# Design review: a 63-residue minibinder against a bacterial PTS sugar transporter subunit IIA

The target is a PTS sugar transporter subunit IIA from Bacteria, part of the phosphate relay that drives sugar uptake. The chain studied may be one domain of it.

Target sequence: MKFTDLLSDAQIVVADAPAEKTAAIRLLIETLHERGVLERPADALSMVLEREAEYPTGIGCGVAIPHGNTWPVDEPIVAIGLFRPGLDFGAPDGQAASVLVLLLTATGMTSMHLKLLARISRLAKHGLAERLESLATAEEILHAVENCEHDFLDI

The site combines a helical face, running from T110 to K125, with R51 and E54 on another helix and loop residues around Y55 to I59, H67, N69 and P92. It offers greasy patches (L114, L117, A118, I59) ringed by positive charge (R51, K115, R119, R122, K125).

Starting binder sequence: MSRREEIRAALEEIVEILREEPPSDNIDFLIRFFAKELLYMFGQDPEVAEIVREFIDERLRRR

The binder lays two helices on this site. Helix 1 brought I14, I17 and L18 to the 110–125 face. Helix 2 set F29, L30 and F33 near the loops, and E37, Y40 and M41 near R51, H67 and T110.

Every structure and every outcome below was computed; nothing here was measured in the lab. Each trial was compared with the template, meaning the best design so far.

## Trial 1: I14V and F34L

I14V with F34L / the target: predicted favorable, by a plain margin. The pair became the template. On helix 1, I14 had packed against the target's L114, and the shorter V14 only grazed it. On helix 2, F34 had covered the target's L117, A118 and S121; L34 kept L117 and A118 but let S121 go. The binder's L18 also gained packing on the target's R122. Leucine may simply suit this small greasy patch as well as the bulkier ring did, though the two changes were not separated.

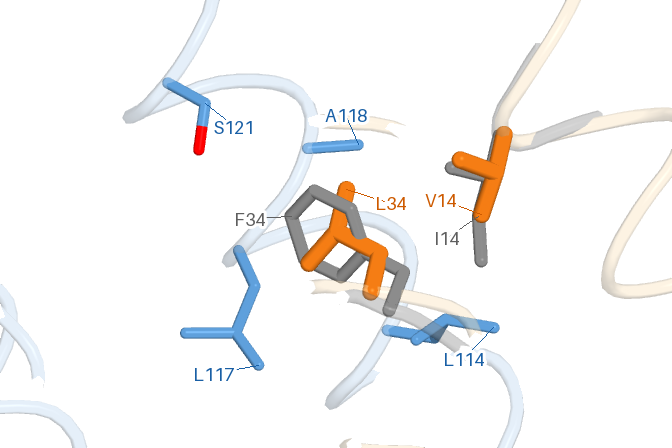
Close-up of F34L and I14V, with the old side chains in gray, the new ones in orange and the target's L114, L117, A118 and S121 in blue. These views use one predicted model apiece and draw its polar contacts as dashes; the text counts only contacts that most of the models share.

## Trial 2: V14L and L38F

The V14L, L38F variant's predicted affinity for the target decreased, so the template kept V14 and L38. On helix 1, L14 reached further than V14 and packed on the target's L114 and K115. On helix 2, F38 held the same L114 contact that L38 had made. Elsewhere, the binder's L18 lost R122 and its F33 lost T57. The extra bulk may have disturbed those neighbors, but the contacts do not say which change was responsible.

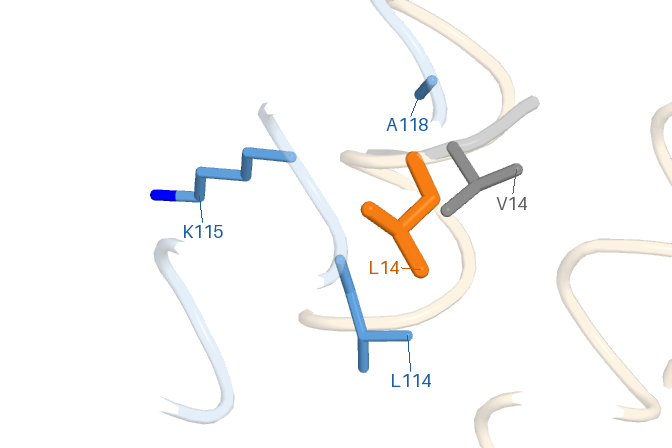
Close-up of V14L beside the target's L114, K115 and A118.

## Trial 3: I17D and N26D

Note on I17D with N26D: binding is predicted to go down, and the template stayed as it was. I17, in the middle of helix 1, had packed on the target's K115, A118 and R119, with its backbone hydrogen-bonded to R122. D17 made only slight contact with K115 and R122. At the start of helix 2, D26 stayed just within reach of the target's K125. The likeliest reason is that a short, charged side chain could not replace isoleucine's greasy packing, though N26D may have contributed.

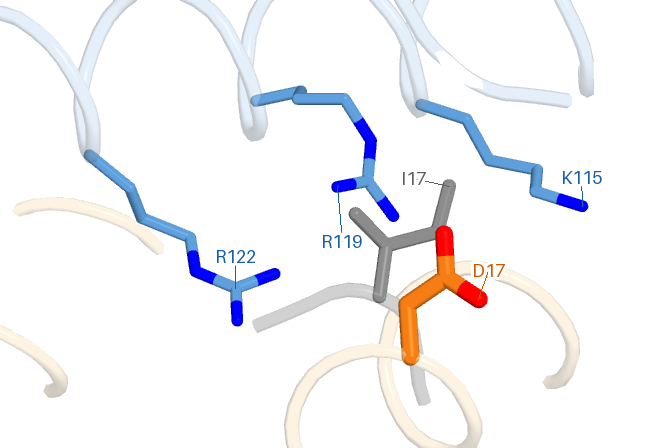
Close-up of I17D near the target's K115, R119 and R122, with the old binder laid onto the new pose.

## Trial 4: A10L and L18M

A10L with L18M / the target: predicted unfavorable. Neither change was carried forward. Near the start of helix 1, A10 had only brushed the target's L114, while L10 packed on both S111 and L114. Further along, L18 had packed on the target's A118 and R122, and M18 kept only R122. The binder's I17 also lost its packing on R119. The new contact at position 10 did not make up for the rest; losing the greasy contact with A118 is one possible cause.

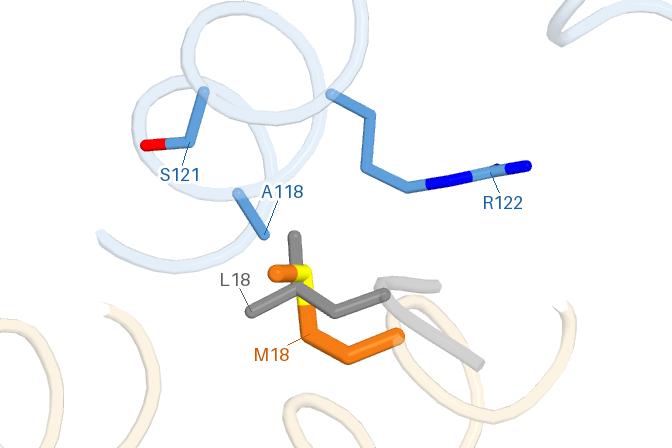
Close-up of L18M beside the target's A118, S121 and R122.

## Trial 5: A10H and Y40R

The A10H, Y40R variant's predicted affinity for the target increased, and both changes entered the template. H10, on helix 1, packed on the target's T110, S111 and L114, where A10 had barely met L114. On helix 2, Y40 had packed on the target's R51 and E54. R40 kept that packing and added a salt bridge with E54 and a hydrogen bond to N69, despite sitting close to the like-charged R51. Pairing opposite charges at E54 probably helped, but the gain belongs to the two changes together.

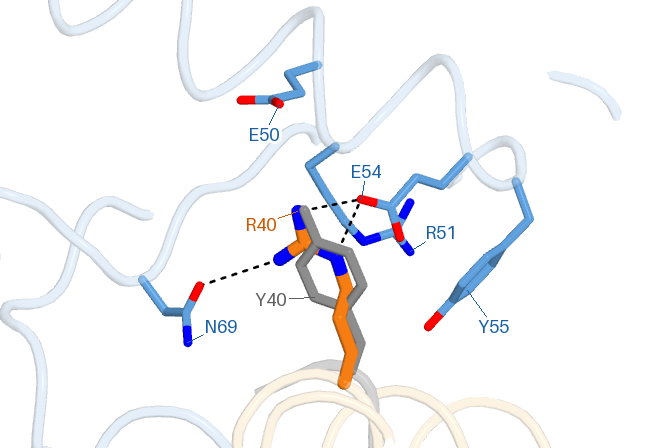
Close-up of Y40R among the target's E50, R51, E54, Y55 and N69.

## Trial 6: E13R and L30I

Note on E13R with L30I: binding is predicted to stay put, and the template was unchanged. On helix 1, E13 had hydrogen-bonded to the target's S111 and formed a salt bridge with K115; R13 kept only a light touch on S111. On helix 2, I30 still packed on the target's S121, giving up I59 and picking up K125. Losing a salt bridge might be expected to cost something, and the contacts do not explain why no cost appeared.

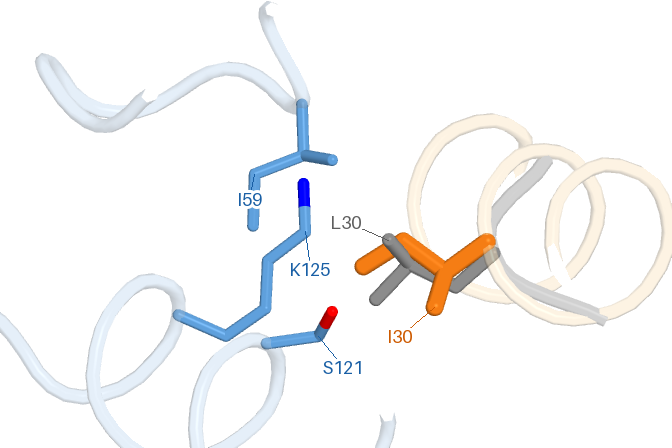
Close-up of L30I beside the target's I59, S121 and K125.

## Trial 7: N26D and R40F

N26D with R40F / the target: predicted unfavorable, so N26 and R40 remained. D26 turned packing on the target's K125 into a salt bridge. F40 still packed on the target's R51 and E54 but lost the salt bridge with E54 and the hydrogen bond to N69. An uncharged ring cannot pair with E54, which may be why the new bond at position 26 was not enough.

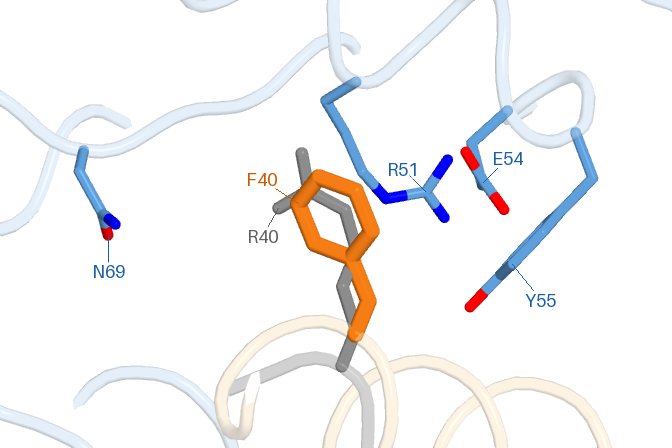
Close-up of R40F among the target's R51, E54, Y55 and N69.

## Trial 8: K36D and M41K

The K36D, M41K variant's predicted affinity for the target decreased sharply, and the template stood. Both positions are on helix 2. K36 had packed on the target's Y55, and D36 had no steady partner. M41 had been buried against the target's N69, T110, H113 and L114; K41 kept packing on T110 and hydrogen-bonded to N69, but lost H113 and L114. Putting a charge where a greasy side chain had packed is a plausible main cause, though the pair was not split.

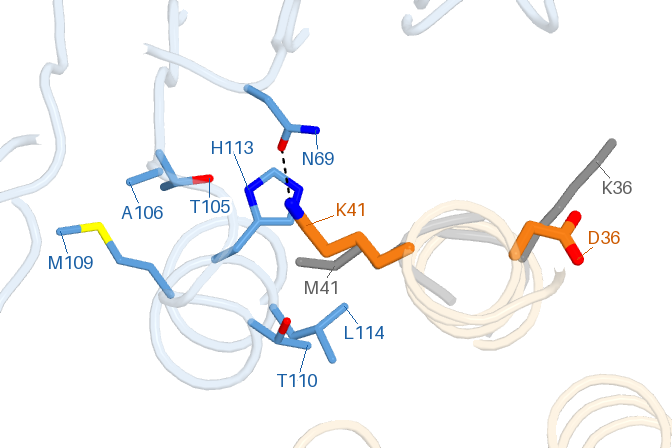
Close-up of M41K and K36D, with the target's N69, T105, A106, M109, T110, H113 and L114.

## Trial 9: A9K and R40F

Note on A9K with R40F: binding is predicted to go down. The template kept A9 and R40. Position 9, on helix 1, had no steady contact with the target either before or after the change. F40 again packed on the target's R51 and E54 without the salt bridge to E54 or the hydrogen bond to N69. Since K9 met nothing, the loss most likely traces to the missing charge at position 40.

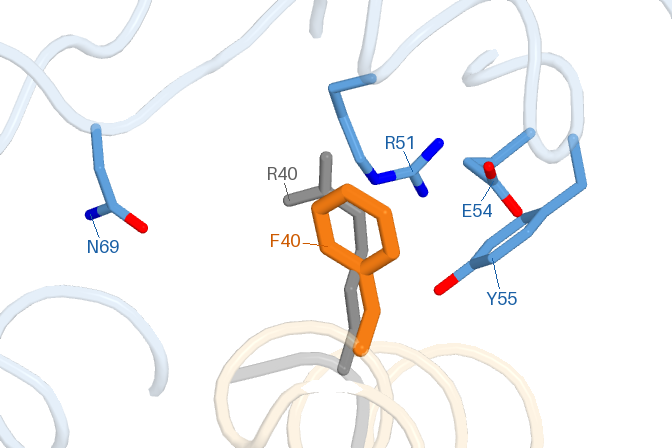
Close-up of R40F with the target's R51, E54, Y55 and N69.

## Trial 10: E37K and L38I

E37K with L38I / the target: predicted strongly unfavorable, and neither change was kept. E37, central on helix 2, had formed a salt bridge with the target's R51, hydrogen bonds to Y55 and H67, and packing on H67, L114 and L117. Its neighbor L38 had packed on L114. The model could not settle on a placement for the variant, so its new contacts cannot be read. Swapping a negative charge for a positive one opposite R51 would be expected to repel, which may account for much of the drop.

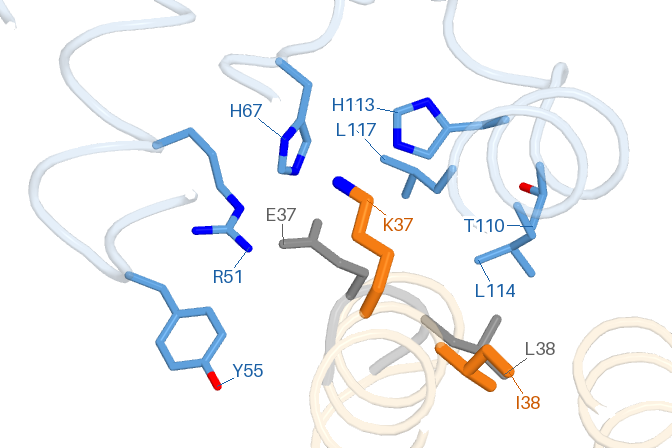
Close-up of E37K and L38I near the target's R51, Y55, H67, T110, H113, L114 and L117.

## Trial 11: R40F and F42Y

The R40F, F42Y variant's predicted affinity for the target decreased, leaving the template in place. At position 42, near the end of helix 2, both the phenylalanine and the tyrosine only skimmed the target's T110. At position 40, phenylalanine kept its packing on the target's R51 and E54 but once more gave up the polar links to E54 and N69. Those lost links are the likelier reason, since little changed at position 42.

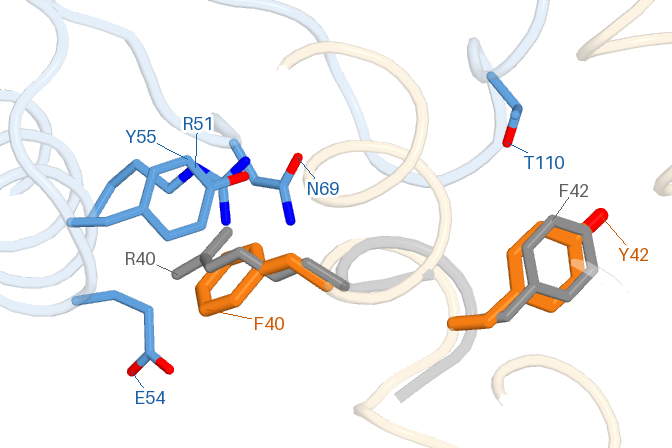
Close-up of R40F and F42Y with the target's R51, E54, Y55, N69 and T110.

## Trial 12: L18Q and F29V

Note on L18Q with F29V: binding is predicted to go down steeply, and the template was not altered. On helix 1, L18 had packed on the target's A118, while Q18 only grazed R122. On helix 2, F29 had packed on the target's I59 and P92, and V29 reached only P92. Both changes thinned greasy contact, a reasonable explanation for the drop, but their shares cannot be told apart.

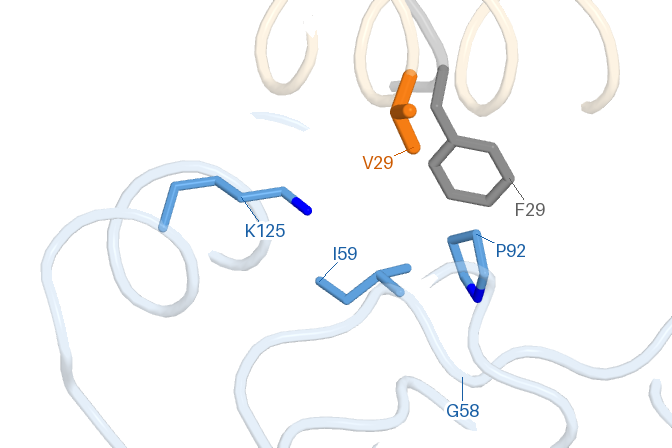
Close-up of F29V near the target's G58, I59, P92 and K125.

## Trial 13: E13D and F29Q

E13D with F29Q / the target: no real effect predicted, and the template carried on unchanged. D13, one carbon shorter than E13, kept the salt bridge with the target's K115 and packed on it, but lost the hydrogen bond to S111. Q29 held the target's P92 and let go of I59, the same contacts V29 had shown. Keeping the negative charge near K115 may have helped here; the contacts do not show why Q29 came at no visible cost.

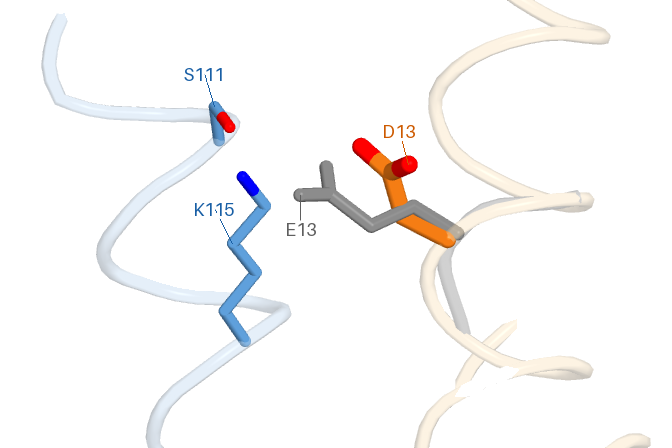
Close-up of E13D beside the target's S111 and K115.

## Trial 14: L30R and F33N

The L30R, F33N variant's predicted affinity for the target decreased, so L30 and F33 stayed. On helix 2, L30 had packed on the target's I59 and S121; R30 turned up against P92 instead. F33 had packed on the target's Y55, T57 and I59, and N33 kept only Y55. The whole binder shifted, and helix 1 lost E13's salt bridge with K115. Replacing two greasy side chains with polar ones probably weakened the hold on I59.

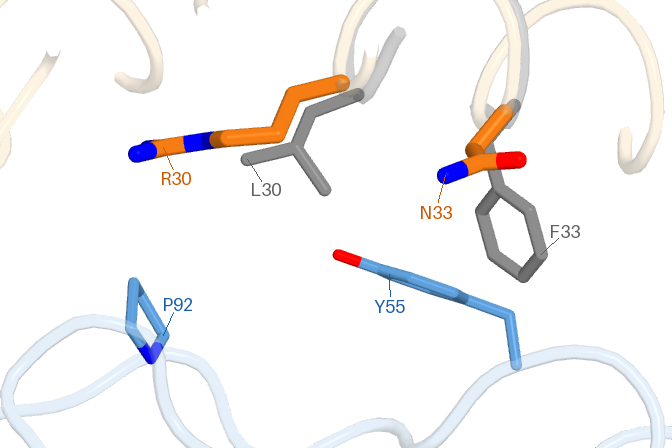
Close-up of F33N and L30R by the target's Y55 and P92, with the old binder laid onto the new pose.

## Trial 15: H10N and F29L

Note on H10N with F29L: binding is predicted to fall a long way, and the template held. On helix 1, N10 hydrogen-bonded to the target's S111, side chain and backbone, and packed on L114 and K115, but lost H10's contact with T110. On helix 2, L29 had no steady contact where F29 had packed on the target's I59 and P92. The binder's L30 also came away from I59. The loosened grip around I59 is the more visible loss, though H10N may share in it.

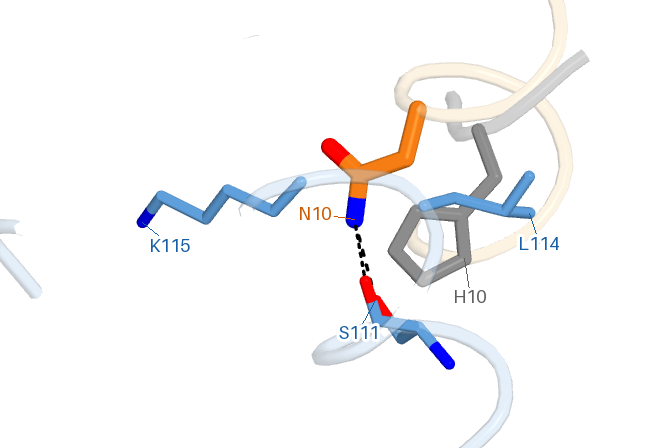
Close-up of H10N near the target's S111, L114 and K115, with the old binder laid onto the new pose.

## Trial 16: L30V and F42I

L30V with F42I / the target: predicted strongly unfavorable. Both changes were dropped. V30, on helix 2, kept the target's S121 but lost I59. I42 lost even the light touch F42 had on T110, and the binder's I27 let go of K125. The shorter side chain at position 30 may leave a gap, yet these modest contact losses do not fully explain so large a drop.

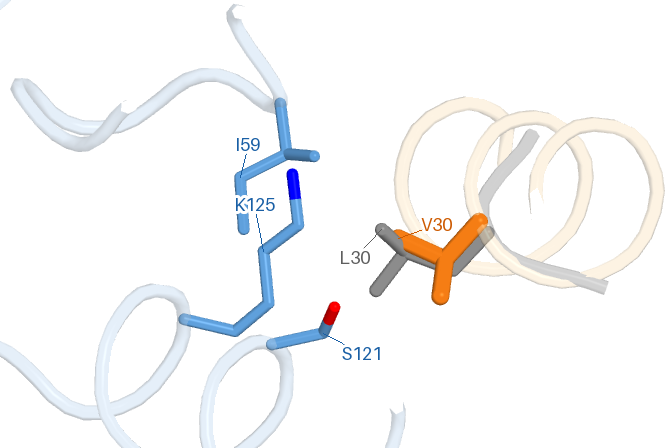
Close-up of L30V beside the target's I59, S121 and K125.

## Trial 17: E37T and M41K

The E37T, M41K variant's predicted affinity for the target decreased severely, and the template was retained. On helix 2, E37 had linked to the target's R51, Y55 and H67, while M41 had packed on N69, T110, H113 and L114. No dependable placement emerged for the variant, so its contacts are unknown. Threonine has no charge to offer R51, and lysine brings one to a largely greasy pocket; either could contribute.

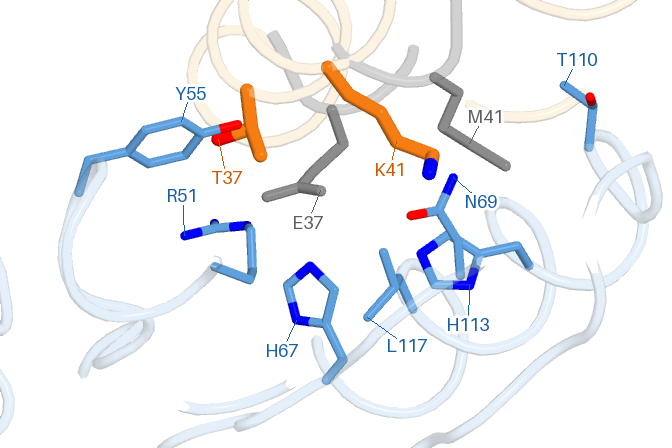
Close-up of E37T and M41K around the target's R51, Y55, H67, N69, T110, H113 and L117, with the variant laid onto the earlier design's pose.

## Trial 18: H10L and K36V

Note on H10L with K36V: binding is predicted to hold steady, so the template was kept. On helix 1, L10 still packed on the target's S111 and L114, losing only T110. On helix 2, V36 lost K36's packing on Y55, and the binder's F33 lost Y55 and T57. New packing by the binder's V14 on L114 and R19 on R122 may have offset this.

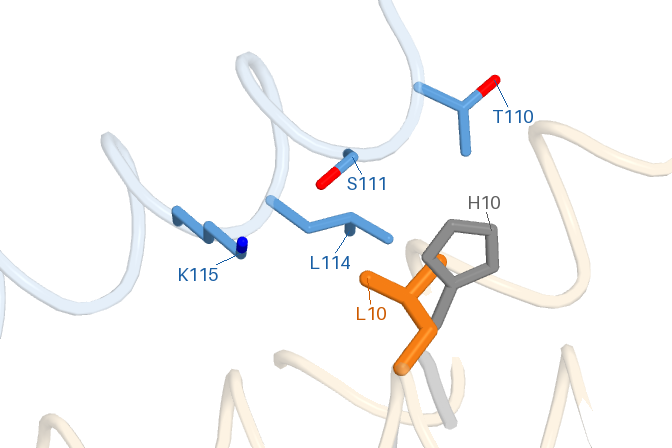
Close-up of H10L with the target's T110, S111, L114 and K115.

## The resulting design

The best design is the template from trial 5, the start plus A10H, I14V, F34L and Y40R. It was predicted to bind far better than the start, with a confidently modelled interface.

Final binder sequence: MSRREEIRAHLEEVVEILREEPPSDNIDFLIRFLAKELLRMFGQDPEVAEIVREFIDERLRRR

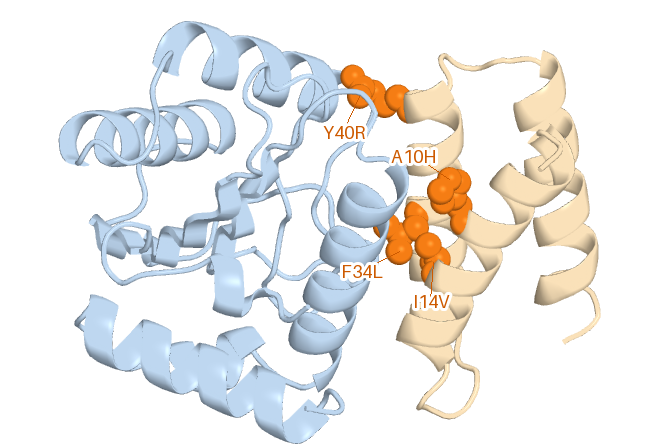
The whole final complex, with the target in pale blue, the binder in pale orange and the side chains that differ from the start as orange spheres.

## What this target wants from a binder

The predictions favor a helix 2 that carries most of the interface. Position 37 calls for a negative charge facing the target's R51, within reach of Y55 and H67; lysine and threonine there both came with severe predicted losses, each alongside a second change. Position 41 wants a greasy side chain against T110, H113 and L114, as both pairs containing lysine fell sharply. Position 40 favors arginine, which can pair with E54. Phenylalanine was predicted worse there three times, most tellingly beside a change that touched nothing.

Near the loops, positions 30 and 33 favor greasy side chains around I59. Isoleucine was tolerated at 30, while valine and arginine came with losses. Position 29 is less clear: glutamine passed without a predicted cost, but valine and leucine appeared in pairs that dropped steeply.

On helix 1, the predictions favor a greasy residue at 17 and leucine at 18, though every test of these came in a pair. Position 10 accepts histidine or leucine against S111 and L114. Position 13 looks forgiving, and so does losing the lysine at 36, at least to valine.

The things to avoid are charge in the greasy pocket around L114, loss of the negative charge opposite R51, and trimming the side chains that cover I59. A new salt bridge is no guarantee either: aspartate at 26 gained one with K125 in a pair that was still predicted to bind worse.